The target is a bacterial protein annotated as an amino acid transporter, possibly just one domain of it. Its binding site spans a helix, several strands and neighbouring loops, mixing nonpolar and polar side chains.

Target sequence: MRSTVREAIMRAEAVVELLDLLQSRGVDSWVDGGWGVDALLGYQSRPHEDLDLVVALDQVGQIREVLGSHGFTLAEDHLPVRFVLSHPHLGHIDFHTVTFDREGGGLQPQPSGKTFRYPPEGFVRGQIAGRPVHCISAAVQILCHLGYEPKEKDLHDVRLLHQAFGVELPMTYRGR

Starting 64-residue minibinder: MTRIERKEERFRLWLSYLIAGLRKALAEAKSDEERREIRESYQEVLEAQAERDPLPKEFYDKLQ

Structure prediction before any mutation:
Amino acid sequence: MRSTVREAIMRAEAVVELLDLLQSRGVDSWVDGGWGVDALLGYQSRPHEDLDLVVALDQVGQIREVLGSHGFTLAEDHLPVRFVLSHPHLGHIDFHTVTFDREGGGLQPQPSGKTFRYPPEGFVRGQIAGRPVHCISAAVQILCHLGYEPKEKDLHDVRLLHQAFGVELPMTYRGR
Amino acid sequence: MTRIERKEERFRLWLSYLIAGLRKALAEAKSDEERREIRESYQEVLEAQAERDPLPKEFYDKLQ
Repeated sequence: MRSTVREAIMRAEAVVELLDLLQSRGVDSWVDGGWGVDALLGYQSRPHEDLDLVVALDQVGQIREVLGSHGFTLAEDHLPVRFVLSHPHLGHIDFHTVTFDREGGGLQPQPSGKTFRYPPEGFVRGQIAGRPVHCISAAVQILCHLGYEPKEKDLHDVRLLHQAFGVELPMTYRGR
Repeated sequence: MTRIERKEERFRLWLSYLIAGLRKALAEAKSDEERREIRESYQEVLEAQAERDPLPKEFYDKLQ
């Protein structure tokens, strides 16, 4: 039997409502992943099945409380690196958890034993459905595409980042 | 709940996630090199937090 989780399409209006809910409860979040690319572009470039957010590790409790009261349940627990909440109709939210340093950079331990650092300039603003949102910069998006074989959606997203913002293509993306 | 109490609760949760994550990562590591890298990564996170907003000593003692 085929899983239908990846077939769920998250609408832009639902994304904005979720971000507004989190903000209303004092949760800071930055849109990453495919929705993060579209936030930088200012328009929706493709359908998205998931929402990726960067959040503070010390807000995980508040996030689970707020979204739990709205029908989300824990699907994956990889804390302090990341966790996934799922909703039967809205799909998955993949949370990347960071600890902020004095400069405003976000540190995330990795299973490989190396720390990933979101630089302070990597936390920027964009738009989804005409509404201002916080998101991850084009340069950091490129860094997050390194180290694995790209899928079709990755090729799509990296091309758009290159075309719109002039970021350099990683070696694995050249000629594709 | 006061602002100080909310801050302490958030840091307790933060530390508990780190301690649990560190213990799990060390248990799953397959070499001394990997364990060393894991300890360095978690130490880096702890030092960044301490530099930004130092916690009382008793919070750090729970890492042992």

All structures and binding outcomes here came from computational prediction rather than measurement. Every swap was made in the binder, on the best design so far (the baseline), and stayed only if it improved on that design.

Step 1 was R10->Y: a worse binder, by prediction. Arginine on helix 1 had rested against target D58 and formed a salt bridge with it. Tyrosine gave up both for a hydrogen bond to target Q62, apparently a poor trade beside an acidic side chain.

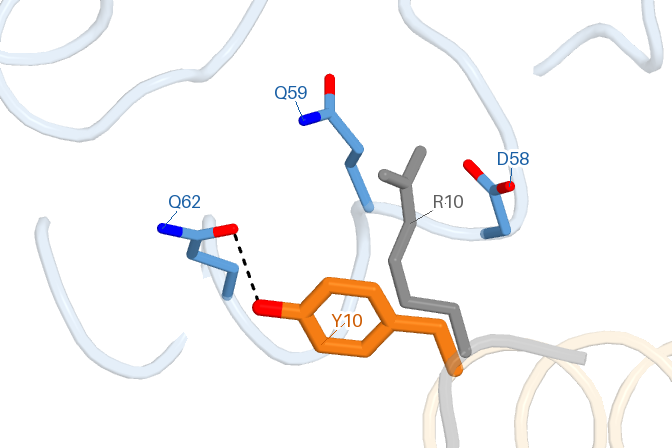
R10->Y near target D58, Q59 and Q62, with the old side chain gray, the new one orange and the target's residues blue. In every panel, a dashed line is a polar contact in that particular model; the text follows the consensus of the predictions, so the two can differ.

In step 2, with Y17->I + G21->N + Q49->M, predicted binding got much worse. No reliable bound structure emerged. Binder Y17 had covered target L57, V60 and L79, while G21 and Q49 only grazed the target. Isoleucine may have been too short for that nonpolar patch, but the swaps could not be judged separately.

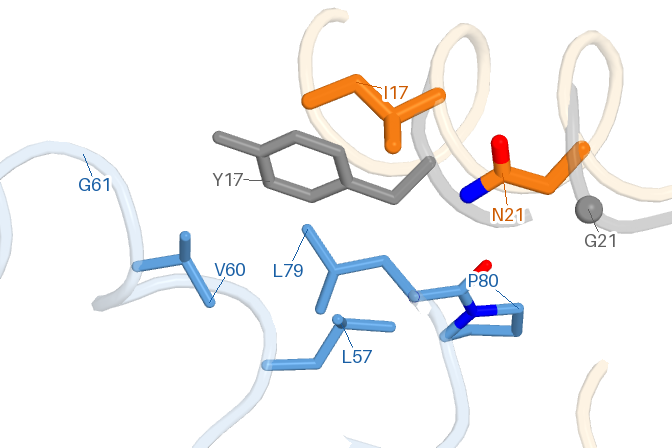
Y17->I and G21->N near target L57, V60, G61, L79 and P80.

Step 3 checked R10->K in silico; it looked like a wash. Lysine still lay against target D58, though without the salt bridge. A long, positively charged side chain seemed sufficient there.

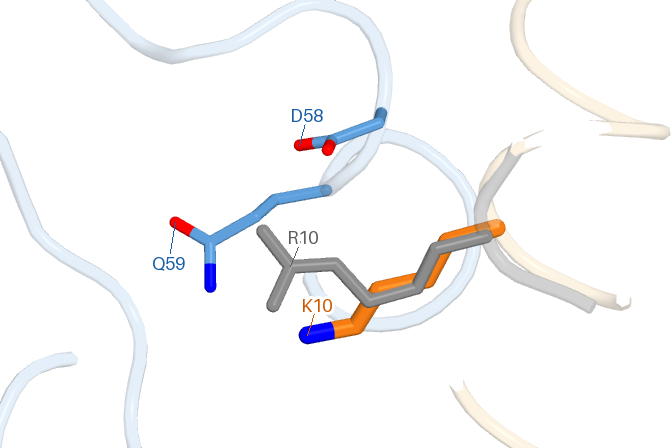
R10->K beside target D58 and Q59.

For the V45->T variant in step 4, the predicted strength of binding shrank. Valine on helix 2 had touched target T99 and P109. Threonine kept only T99, and binder E44 stopped packing against target T115. The two side chains are similar in size, so replacing a methyl with a hydroxyl probably spoiled a nonpolar fit.

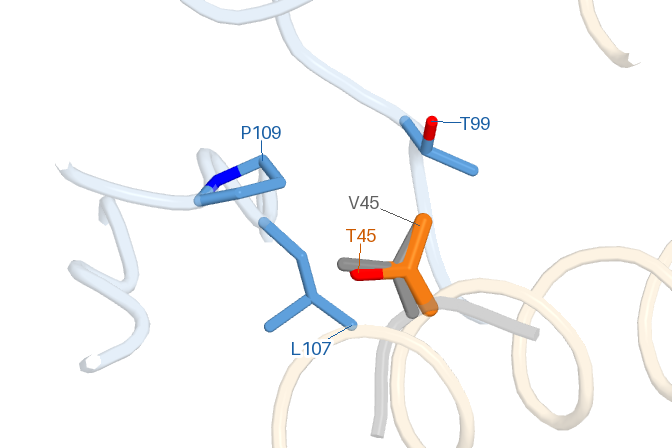
V45->T among target T99, L107 and P109.

Step 5 was L18->Y + Y42->F + E44->I: a much worse binder in the model. Binder Y18 lost leucine's contact with target L57 and only brushed P80. Binder I44 could not make glutamate's hydrogen bond to target T115, while F42 stayed on target P80 and P109. Binder S41 gained contacts along target G113 to T115, evidently too little to compensate.

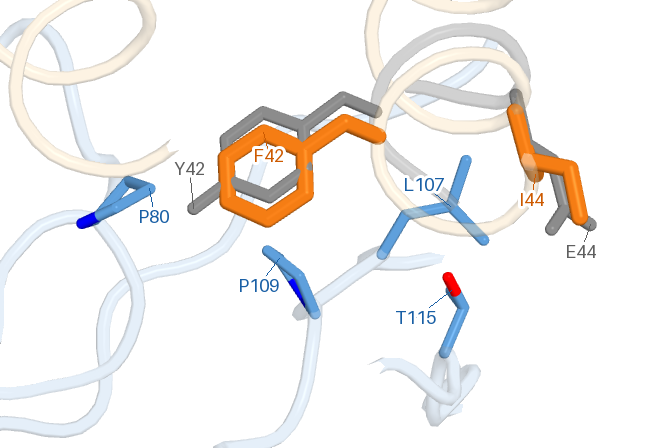
Y42->F and E44->I near target P80, L107, P109 and T115.

When it came to R10->Y + Y17->I + Y42->L in step 6, computed binding got far worse. The model could not place the binder with confidence. The first swap had already hurt alone, and the others removed rings that had lain on target L57, V60 and L79 and on P80 and P109. Their shares of the loss were unknown.

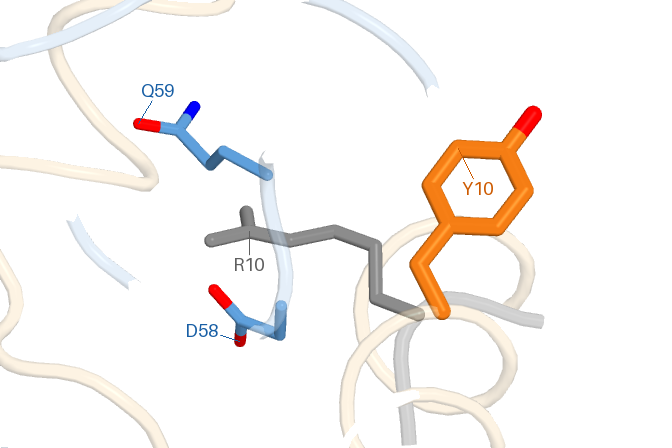
R10->Y near target D58 and Q59, with the variant laid onto the earlier design's pose.

Step 7 checked R52->L in silico; it looked like a major downgrade. Arginine on helix 2 had hydrogen-bonded to the backbone of target F100 and lain along F100, D101 and R102. Leucine is shorter and has no side-chain donor, which may explain why no dependable pose remained.

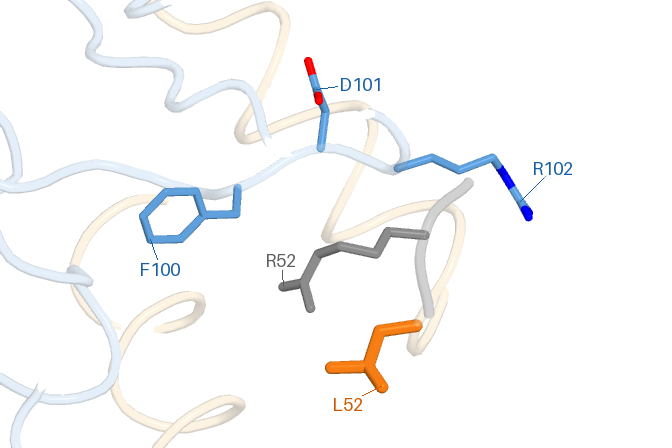
R52->L near target F100, D101 and R102, overlaid on the earlier design's pose.

For R52->F in step 8, the predicted strength of binding fell sharply. The binder again had no trustworthy placement. A larger nonpolar group did no better than leucine, suggesting that this position needed arginine's flexible reach or polar tip.

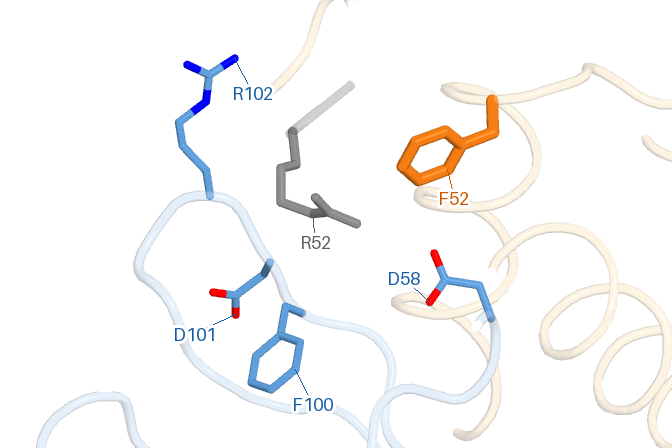
R52->F near target D58, F100, D101 and R102, overlaid on the earlier design's pose.

Step 9 was E51->M: essentially no change in predicted binding. Glutamate on helix 2 had only skimmed target R102, whereas methionine settled against it. That contact may merely have offset the loss of a favorable charge.

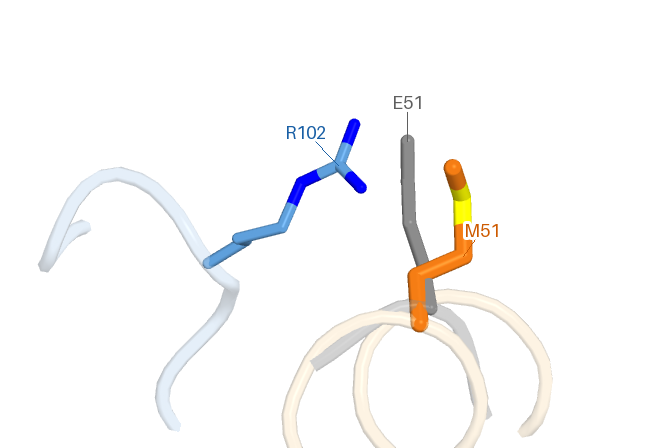
E51->M beside target R102.

With A25->H in step 10, modelled binding got better. Alanine on helix 1 had made no lasting contact, but histidine reached target P111. Rings often sit well against proline, and this one probably extended the interface at little cost. The variant became the baseline.

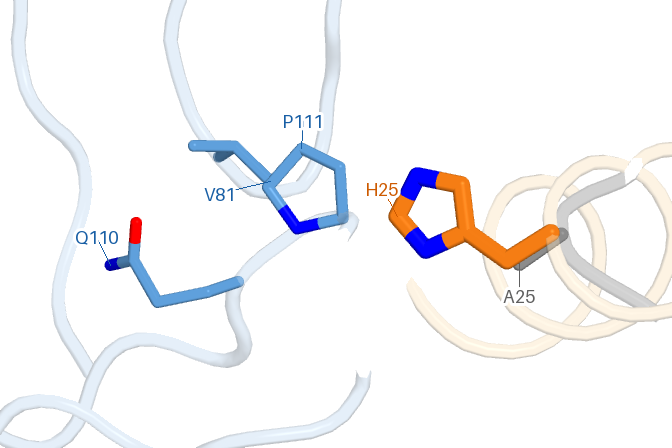
A25->H near target V81, Q110 and P111.

Step 11 checked L18->Y + E37->W + E51->G in silico; it looked like a severe downgrade. No convincing complex formed. Tyrosine could have crowded leucine's place on target L57 and P80, tryptophan could have been too bulky against target G113, and glycine could have loosened helix 2. None was tested alone.

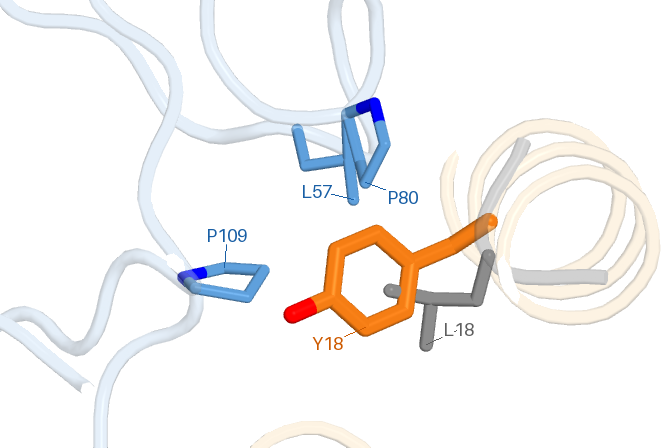
L18->Y near target L57, P80 and P109, overlaid on the earlier design's pose.

For the E37->L variant in step 12, the predicted strength of binding persisted. Leucine on helix 2 lay against target G113 as glutamate had, and binder S41 gained a contact there too. Glycine offers only backbone to lean on, so the charge seemed unimportant.

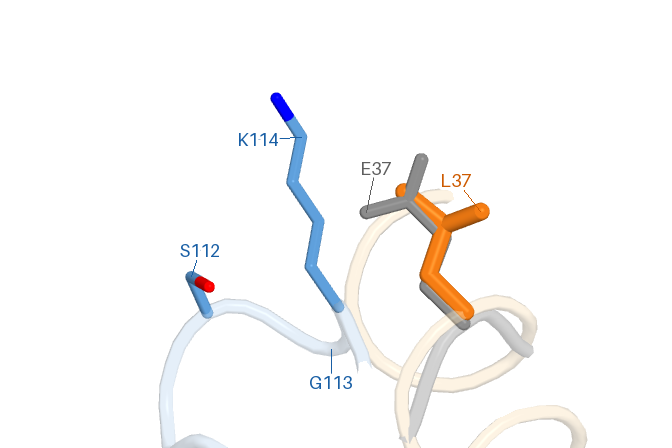
E37->L beside target S112, G113 and K114.

Step 13 was W14->Y: about the same binder, as computed. Tyrosine on helix 1 kept tryptophan's contacts with target L57 and D58 and its hydrogen bond to T99, while binder Q49 took over packing against T99. Binder R52 lost contact with target R102, and binder D53 came close to the similarly charged target D58. The baseline kept tryptophan.

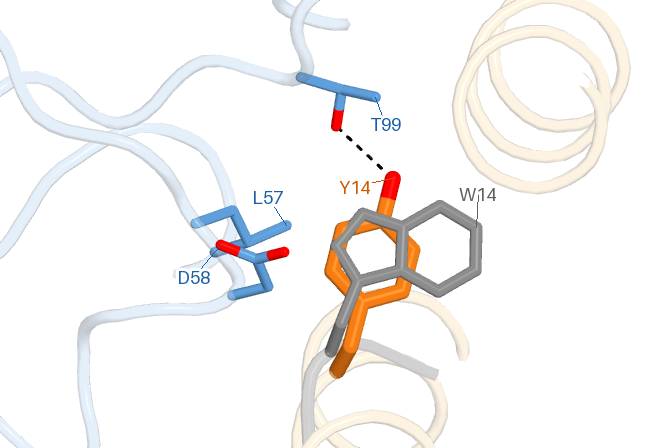
W14->Y among target L57, D58 and T99.

In step 14, with E9->R + W14->F + H25->Q, predicted binding stayed where it was. Binder F14 kept the packing but lost the hydrogen bond to target T99. Binder R9, at a previously idle position, formed a salt bridge with target E65, and binder Q25 traded packing on target P111 for hydrogen bonds to the Q110 and P111 backbone. Binder Q49 bonded to target D58, while binder E37 and R52 shed contacts. Gains and losses may have cancelled.

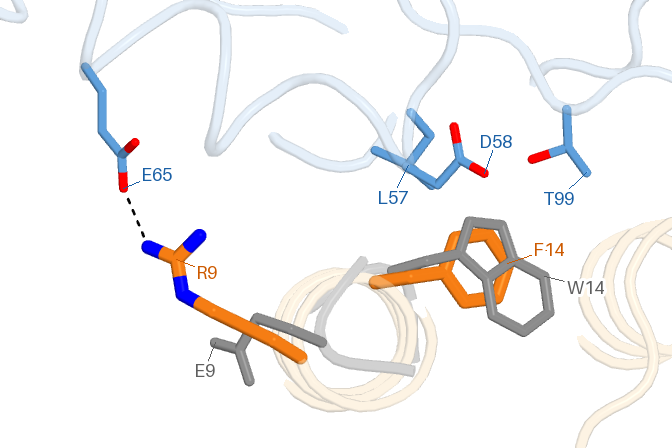
W14->F and E9->R near target L57, D58, E65 and T99.

Step 15 checked Y42->R in silico; it looked like a steep downgrade. Tyrosine on helix 2 had rested on target P80 and P109, and with arginine the model found no credible binding position. A flexible, charged chain was probably a poor substitute for a ring against prolines.

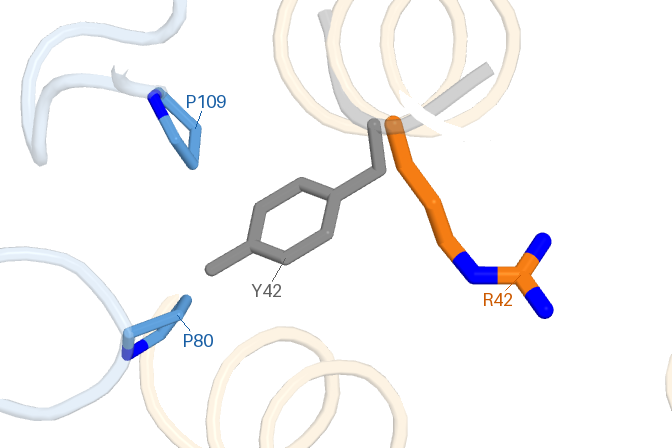
Y42->R near target P80 and P109, overlaid on the earlier design's pose.

For W14->Y + E47->K + P56->A in step 16, the predicted strength of binding grew. Binder Y14 behaved as in step 13, and binder Q49 now both hydrogen-bonded to target D58 and packed on T99. Binder R10 lost its salt bridge, and R52 lost contact with target D101 and R102. Binder positions 47 and 56 had no steady target contact before or after, and W14->Y alone had been neutral, so the contacts did not explain the gain. All three swaps entered the baseline.

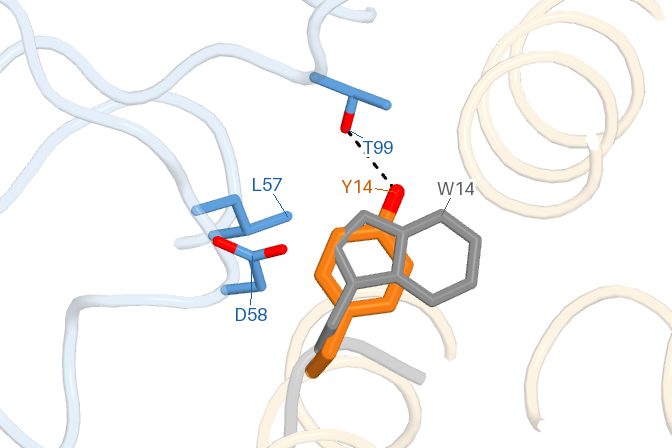
W14->Y beside target L57, D58 and T99.

Step 17 was R10->S + L13->F + V45->A: a far worse binder, by prediction. Binder S10 traded packing on target D58 for a hydrogen bond to its backbone, and binder F13 lost leucine's faint contact with target G61. Binder A45 kept target P109 but no longer reached T99, while binder E44 shifted its packing from target T115 to L107. The smaller side chains may have left gaps, though no swap was isolated.

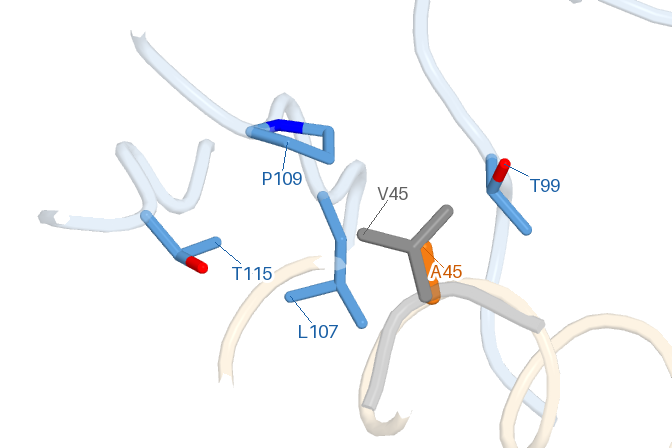
V45->A among target T99, L107, P109 and T115.

The best design was the step 16 variant, carrying W14->Y + A25->H + E47->K + P56->A. It had a confidently modelled interface and was predicted to bind far better than the start.

Final sequence: MTRIERKEERFRLYLSYLIAGLRKHLAEAKSDEERREIRESYQEVLKAQAERDPLAKEFYDKLQ

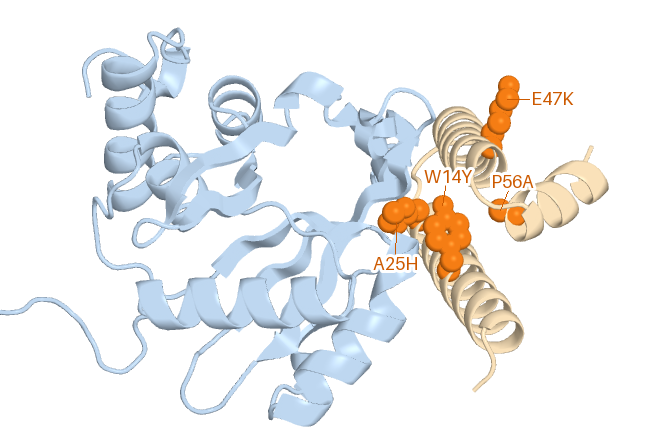
The final complex, with the target pale blue, the binder pale orange and the side chains that differ from the start as orange spheres.

On binder helix 1, the predictions favored a long basic residue at 10 beside target D58, an aromatic at 14 against target L57 and D58, and histidine over alanine at 25 to reach target P111. Binder Y17 and L18 covered the nonpolar patch of target L57, V60, L79 and P80, although they were only ever changed alongside other swaps.

On helix 2, the predictions favored a ring at 42 against target P80 and P109, valine at 45 between target T99 and P109, and arginine at 52 by target F100. Binder S41 and E44 supplied hydrogen bonds to target T115, and binder Q49 one to target D58. Positions 37 and 51 tolerated nonpolar replacements without predicted benefit. The clearest things to avoid, judging by the predictions for single swaps, were tyrosine at 10, arginine at 42, threonine at 45, and leucine or phenylalanine at 52.